# Editing an antibody Fv against a Bradyrhizobium DUF6894 protein

The target is a DUF6894 domain-containing protein from Bradyrhizobium.

Target sequence: MQRYYFPMIHNGRLQPDGEGEMFGSADLASQYGASVARDIGGDPDYDRVSETVVLVFDGEGAEIARHVVQGD

Starting antibody Fv, with each chain numbered sequentially: VH: EVQLLESGGGLVQPGGSLRLSCAASGIDLDDNLSMYWVRQAPGKGLEWIGSIINIPGLLTYYADSAKGRFTISRDNSKNTLYLQMNSLRAEDTAVYYCARSPEEEITEFDLWGQGTLVTVSS VL: DIQMTQSPSSLSASVGDRVTITCQASESVGSYSLAWYQQKPGKAPKLLIYRADNLESGVPSRFSGSGSGTDFTLTISSLQPEDFATYYCQQLSLSGGIIWTFGGGTKVEIK

A model of the two together, with the target as the first chain:
Amino acid sequence: MQRYYFPMIHNGRLQPDGEGEMFGSADLASQYGASVARDIGGDPDYDRVSETVVLVFDGEGAEIARHVVQGD
Amino acid sequence: EVQLLESGGGLVQPGGSLRLSCAASGIDLDDNLSMYWVRQAPGKGLEWIGSIINIPGLLTYYADSAKGRFTISRDNSKNTLYLQMNSLRAEDTAVYYCARSPEEEITEFDLWGQGTLVTVSS
Amino acid sequence: DIQMTQSPSSLSASVGDRVTITCQASESVGSYSLAWYQQKPGKAPKLLIYRADNLESGVPSRFSGSGSGTDFTLTISSLQPEDFATYYCQQLSLSGGIIWTFGGGTKVEIK
Repeated sequence: MQRYYFPMIHNGRLQPDGEGEMFGSADLASQYGASVARDIGGDPDYDRVSETVVLVFDGEGAEIARHVVQGD
Repeated sequence: EVQLLESGGGLVQPGGSLRLSCAASGIDLDDNLSMYWVRQAPGKGLEWIGSIINIPGLLTYYADSAKGRFTISRDNSKNTLYLQMNSLRAEDTAVYYCARSPEEEITEFDLWGQGTLVTVSS
Repeated sequence: DIQMTQSPSSLSASVGDRVTITCQASESVGSYSLAWYQQKPGKAPKLLIYRADNLESGVPSRFSGSGSGTDFTLTISSLQPEDFATYYCQQLSLSGGIIWTFGGGTKVEIK
């Protein structure tokens, strides 16, 4: 079990994740990051001209995944 | 008054190393500020080299020309950004600028230092 | 990587002229990321326009930015002697790998 972080960059603004979430593997953390990106893109209020990326980092600061938000 | 001041430039041989400093005054590097290194070879345009983004674990991103050779770091107690340059080549000869974005922004660079010249020559 | 192509690479103009500089991206970029800089010889670049069309504080109102998608324009409505400089566009691509790219520059010279 390790702590992973899921900051976002939305239209050039950084949205940090100071709390993070615990996962048993990097693969599970990446799958969670992907689901967050899907939920954002699936929100009917999401502005389709926006650019949003969900980043996944381990507790040592290494980027393990990156998920671009896709609007419908 | 808010300033960025680069130092550490000079003449170095190919294969050598050099560490550049960017001292900030009038701003606190702990205020969610993202910072950047940009270089400009003599008579050429601007080239982004790398970024350090202020989030837990401090994210760094590098241009392909810098990956594996250059490392960005900062020392909050000294309010200073660094660029460690290793395995220097003649094509690394340039004026090196540090720059920052406004708080929580990572797009526009609204403040630049005056630059420091690095010359890589035998 | 997104390539940014500025046109023209250089131009000659007279004081009072309307000057238009273009920046074309190799693929669509968000307007939020598009910035313009002015640089005079021996000096650091200076931010003019951010988020494609917002004028930076202290920059004269004769400067304006416009565009979206792949085509962006910097306009100087009435060129002044202090505007002879090199101009650069810049973008950030999040989908392109979180990479900042400058255009090649446009040098504005006295005619």

All structures and outcomes described here are computed predictions, and none has been measured in an experiment.

Trial 1. The edit VH N54Q lengthens an amide side chain in CDR-H2, where Asn54 only grazes target Leu14. It is predicted to be tolerated, with essentially no change, and the starting design is retained. VH Gln54 makes the same marginal contact, while nearby VH Ile55 and Pro56 settle against target Phe57. The amide probably contributes too little to the interface for its length to matter.

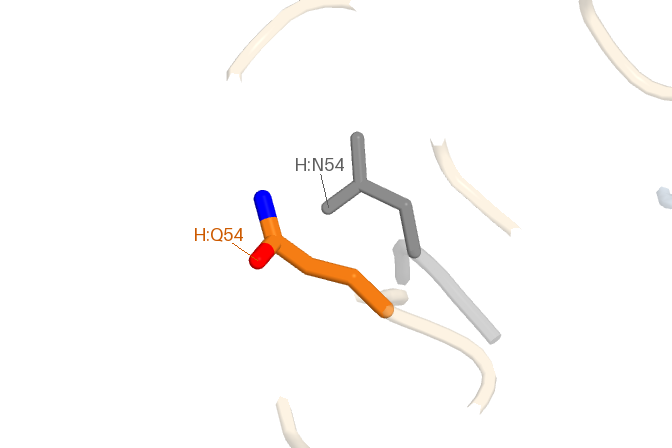
Close-up of VH N54Q, with the old side chain gray and the new one orange; target residues, blue in these close-ups, are too distant to be drawn here. Only one of the repeated predictions is pictured each time, with dashes for its possible hydrogen bonds; the text counts only contacts that most of the models share.

Trial 2. In CDR-L3, VL L94K puts a positive charge in place of a leucine that rests against target Ile9 and Glu51. Computed binding goes down sharply, and the leucine stays. The complex cannot be modelled reliably, so there are no new contacts to inspect. One plausible reason is that lysine must shed water to sit beside the nonpolar target Ile9, a cost that the nearby glutamate may not repay.

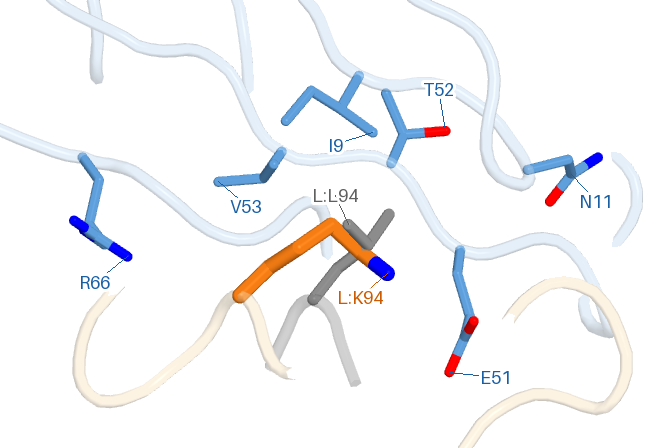
VL L94K among target Ile9, Asn11, Glu51, Thr52, Val53 and Arg66.

Trial 3. VL Y32G/G97W removes a ring from CDR-L1 and adds one to CDR-L3. VL Tyr32 lies against target Asn11, Gly12 and Glu51 and hydrogen-bonds to that glutamate, while the backbone of VL Gly97 hydrogen-bonds to target Arg66. The pair scores far below the starting design and is discarded. No dependable binding arrangement emerges. Losing the tyrosine's contacts could be responsible, as could crowding from the tryptophan, but this trial cannot separate them.

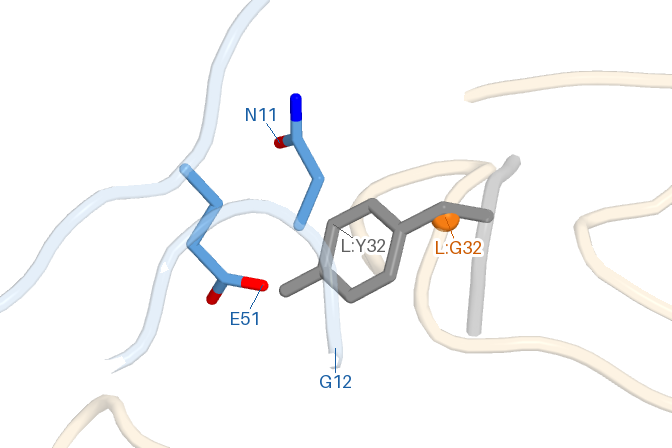
The VL Y32G edit beside target Asn11, Gly12 and Glu51.

Trial 4. VL L94N replaces the leucine touching target Ile9 and Glu51 with a polar residue of similar size. The edit is expected to reduce affinity and is not kept. VL Asn94 touches target Val53 instead, and VL Ile98 loses contact with target Arg66. Together with the lysine result, this suggests that VL position 94 needs a nonpolar side chain to cover target Ile9.

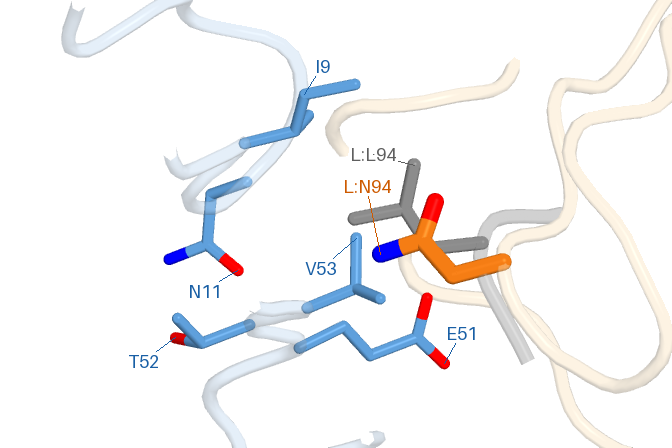
VL L94N with target Ile9, Asn11, Glu51, Thr52 and Val53.

Trial 5. VL G30D adds an acidic side chain to CDR-L1, at a glycine that just brushes target Glu51. This is computed to be unfavorable, so the starting design remains the best design so far. VL Asp30 contacts target Glu51 and hydrogen-bonds to its backbone, bringing their negative charges close together. VL Tyr32 also loses its hold on target Gly12 and Glu51. Repulsion and the disturbed tyrosine probably outweigh gains elsewhere, which include a backbone hydrogen bond from VL Leu94 to target Arg66.

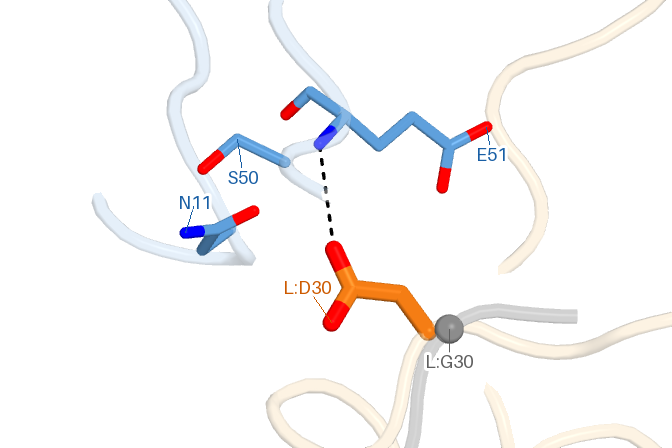
VL G30D near target Asn11, Ser50 and Glu51.

Trial 6. VL G97D places an aspartate where the glycine backbone hydrogen-bonds to target Arg66. The variant scores about level with the starting design and is not carried forward. VL Asp97 hardly reaches the arginine, but neighboring VL Gly96 takes over the backbone hydrogen bond. That handover may explain the neutral result. No salt bridge appears, a reminder that opposite charges also need suitable geometry to pair.

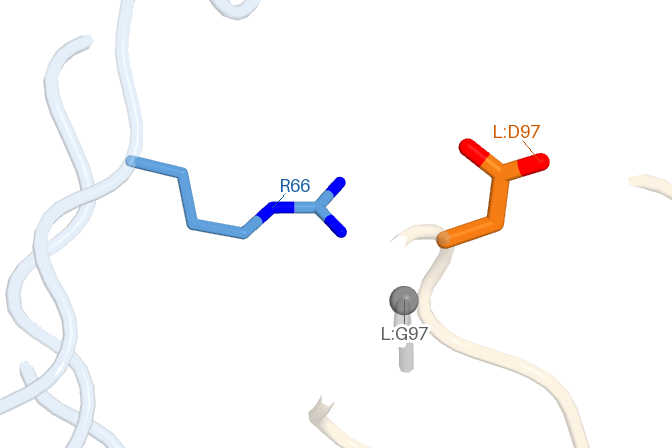
VL G97D next to target Arg66.

Trial 7. VH T107A/VL G30R edits both chains. In CDR-H3, VH Thr107 sits against target Gly12, while VL Gly30 makes only glancing contact with target Glu51. The combination is predicted to be advantageous and becomes the best design so far. VH Ala107 keeps little contact with target Gly12, whereas VL Arg30 lies along target Glu51 and hydrogen-bonds to the backbone of target Val49. At target Arg66, VL Leu94 gains a backbone hydrogen bond and VL Ile98 loses contact. Arginine plausibly suits the acidic target loop better than aspartate does, but neither edit is tested alone, so the credit belongs to the pair.

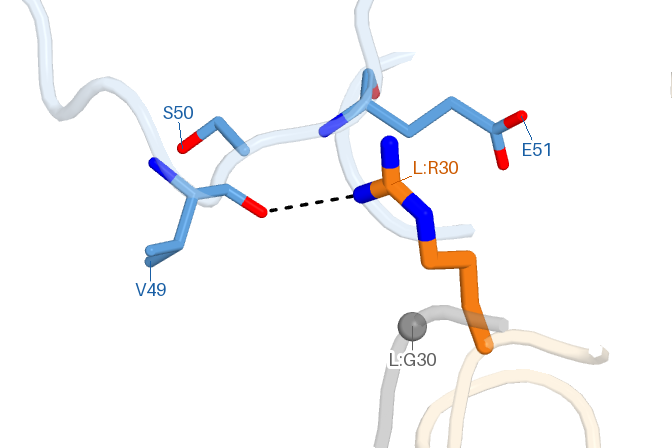
The VL G30R edit alongside target Val49, Ser50 and Glu51.

Trial 8. VL Y32D substitutes a short acid for the tyrosine that covers target Asn11 and Gly12 and hydrogen-bonds to target Glu51. It is predicted to be severely damaging, and the tyrosine is retained. VL Asp32 touches only target Asn11, and VH Ile106 no longer nestles against target Gly12. New contacts from VL Arg30 to target Asn11 and from VL Arg51 to target Arg13 do not compensate. The likely costs are the missing ring surface and a negative charge facing target Glu51 in place of a hydrogen-bond donor.

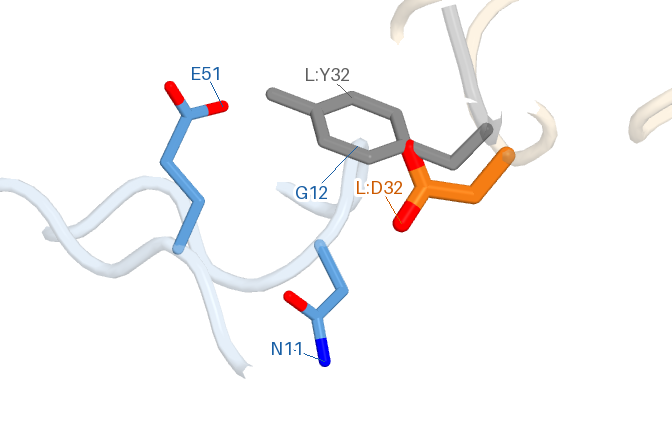
VL Y32D with target Asn11, Gly12 and Glu51.

Trial 9. VH I55L moves the branch point of a CDR-H2 side chain that leans on target Pro7 and Leu14. Computed binding goes up, and the edit joins VH T107A/VL G30R in the best design so far. VH Leu55 keeps target Pro7 and trades target Leu14 for Ile9 and Phe57. VH Pro56 also shifts from target Asp17 and Gly18 onto Phe57. Because leucine and isoleucine have the same size and similar hydrophobicity, the gain probably comes from a shape that fits this nonpolar patch more closely.

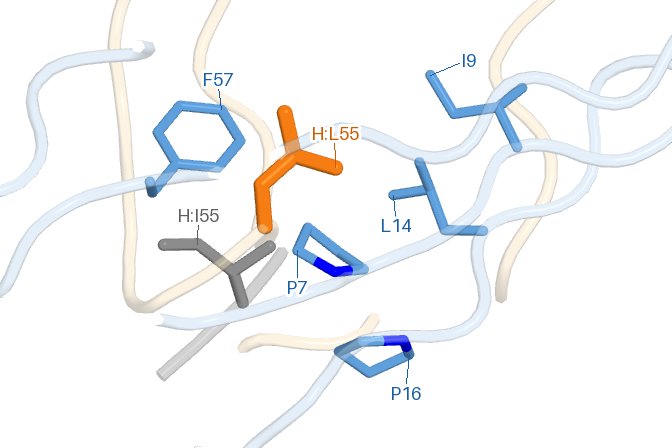
VH I55L among target Pro7, Ile9, Leu14, Pro16 and Phe57.

Trial 10. VL G97E introduces a longer acid than aspartate at the glycine whose backbone bonds to target Arg66. It scores below the best design so far and is dropped. VL Glu97 scarcely contacts the arginine, and VL Gly96 again picks up the hydrogen bond. These contacts do not explain why glutamate fares worse than aspartate. Its extra length may matter, or the edits adopted since trial 6 may have changed its surroundings.

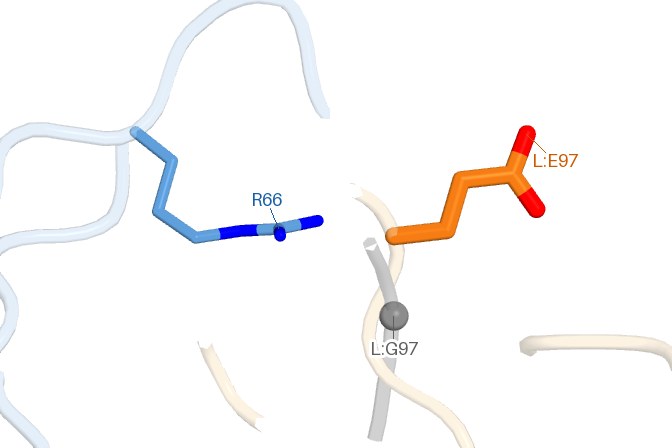
VL G97E beside target Arg66.

Trial 11. VH I106T makes a CDR-H3 residue smaller and more polar. The isoleucine fits against target Ile9, Gly12 and Leu14, and its backbone hydrogen-bonds with that of target Gly12. The edit is computed to be unfavorable, so isoleucine stays. VH Thr106 preserves the backbone pairing and the contact with target Leu14, and even adds a hydrogen bond to the target Gly12 backbone. However, it gives up target Ile9, while VH Leu55 and Pro56 come away from target Phe57. The added polar contact seems a poor exchange for this nonpolar packing.

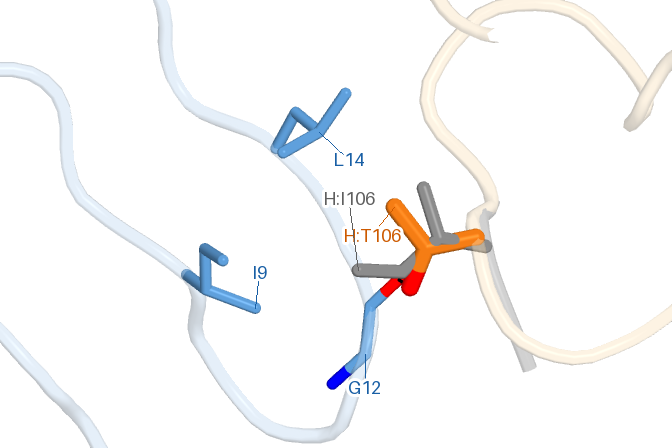
VH I106T with target Ile9, Gly12 and Leu14.

Trial 12. VL Y32W enlarges the aromatic residue that spans target Asn11, Gly12 and Glu51 and hydrogen-bonds to the glutamate. This is expected to reduce affinity, and the best design so far keeps its tyrosine. VL Trp32 reproduces those interactions, including the hydrogen bond, and VH Leu55 gains contact with the target's own Leu55. The contacts alone therefore do not account for the decline, although the bulkier ring may fit less comfortably.

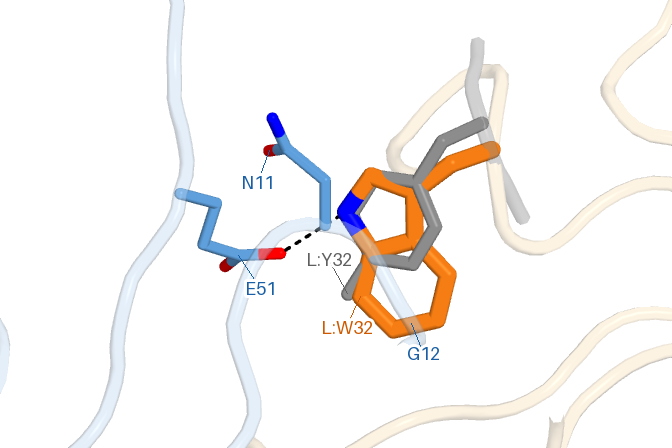
VL Y32W near target Asn11, Gly12 and Glu51.

Trial 13. VL G97A adds a methyl group to the glycine that bonds through its backbone to target Arg66. Computed binding goes down steeply, and the edit is set aside. VL Ala97 only skims the arginine, and this time VL Gly96 supplies no replacement bond. VL Arg30 also loses a hydrogen bond to the target Ser50 backbone, although VH Tyr61 gains one to target Glu63. Glycine may allow a loop shape that other residues resist, and the missing replacement bond could be why alanine costs more than either acid.

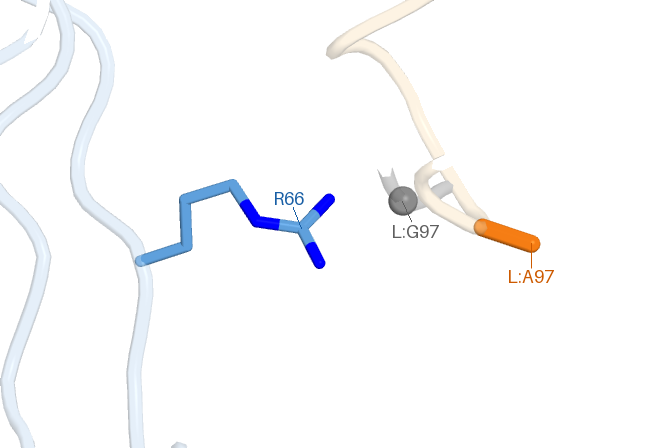
VL G97A and target Arg66.

Trial 14. VH E105R reverses the charge of a CDR-H3 glutamate that lies against target Arg13 and forms a salt bridge with it. The variant scores far below the best design so far and is not adopted. VH Arg105 now holds a positive charge close to target Arg13. Other contacts lapse too, including the hydrogen bond from VL Arg51 to the target Asn11 backbone. Turning attraction into repulsion is the most likely cause.

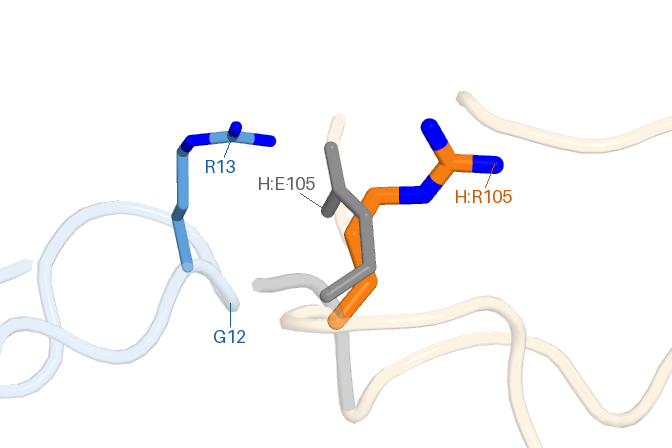
VH E105R beside target Gly12 and Arg13.

Trial 15. VH P56V exchanges a CDR-H2 proline, which touches target Tyr5 and Phe57, for a branched nonpolar residue. The edit is expected to enhance affinity and is kept. VH Val56 holds on to those aromatic partners and also reaches target Pro7. Fuller coverage of the hydrophobic patch probably helps, and release from proline's backbone constraint may let the loop settle more closely.

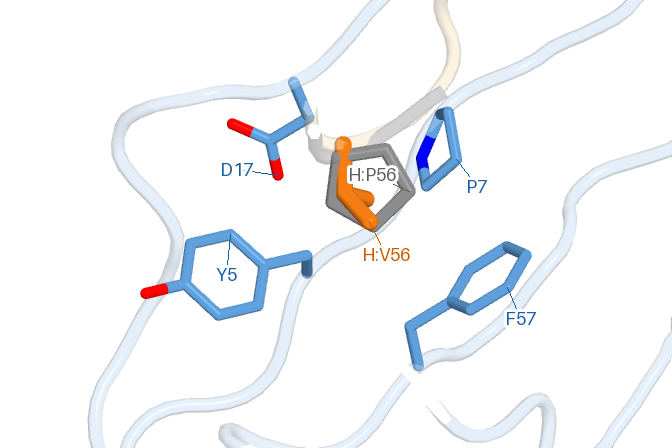
VH P56V with target Tyr5, Pro7, Asp17 and Phe57.

The overall best design carries VH I55L/P56V/T107A and VL G30R. It scores far above the starting design, and its interface is predicted with confidence.

Final sequence: VH: EVQLLESGGGLVQPGGSLRLSCAASGIDLDDNLSMYWVRQAPGKGLEWIGSIINLVGLLTYYADSAKGRFTISRDNSKNTLYLQMNSLRAEDTAVYYCARSPEEEIAEFDLWGQGTLVTVSS VL: DIQMTQSPSSLSASVGDRVTITCQASESVRSYSLAWYQQKPGKAPKLLIYRADNLESGVPSRFSGSGSGTDFTLTISSLQPEDFATYYCQQLSLSGGIIWTFGGGTKVEIK

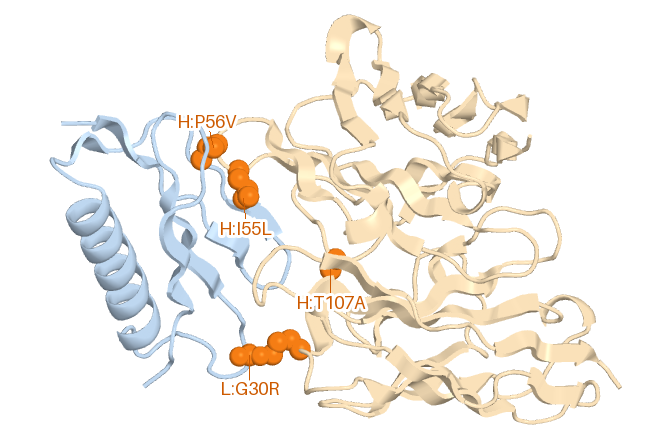
The whole final complex, with the target pale blue, the binder pale orange and the side chains that differ from the start shown as orange spheres.

Against this target, the predictions favor well-fitted nonpolar side chains over the strand residues Tyr5, Ile9, Leu14, Val53 and Phe57 and the adjoining Pro7. VH Leu55, Val56, Leu59 and Ile106, together with VL Leu94, supply that cover. Around it, they favor complementary polar chemistry: acidic VH Glu104 and Glu105 pair with target Arg13, and VL Tyr32 lies across target Asn11 and Gly12 while bonding to target Glu51. VL Arg30, favored in combination with VH Ala107, reaches the backbone of target Val49 and Ser50. Backbone hydrogen bonds also tie CDR-H3 to target Gly12 and Leu14, and CDR-L3 to target Arg66, where glycine is the safest choice at VL position 97.

The predictions argue against polar replacements for VL Leu94 or VH Ile106, acids at VL positions 30 and 32 near target Glu51, and a positive charge at VH position 105 facing target Arg13. They also disfavor enlarging VL Tyr32 to tryptophan, or replacing VL Gly97 with alanine or glutamate.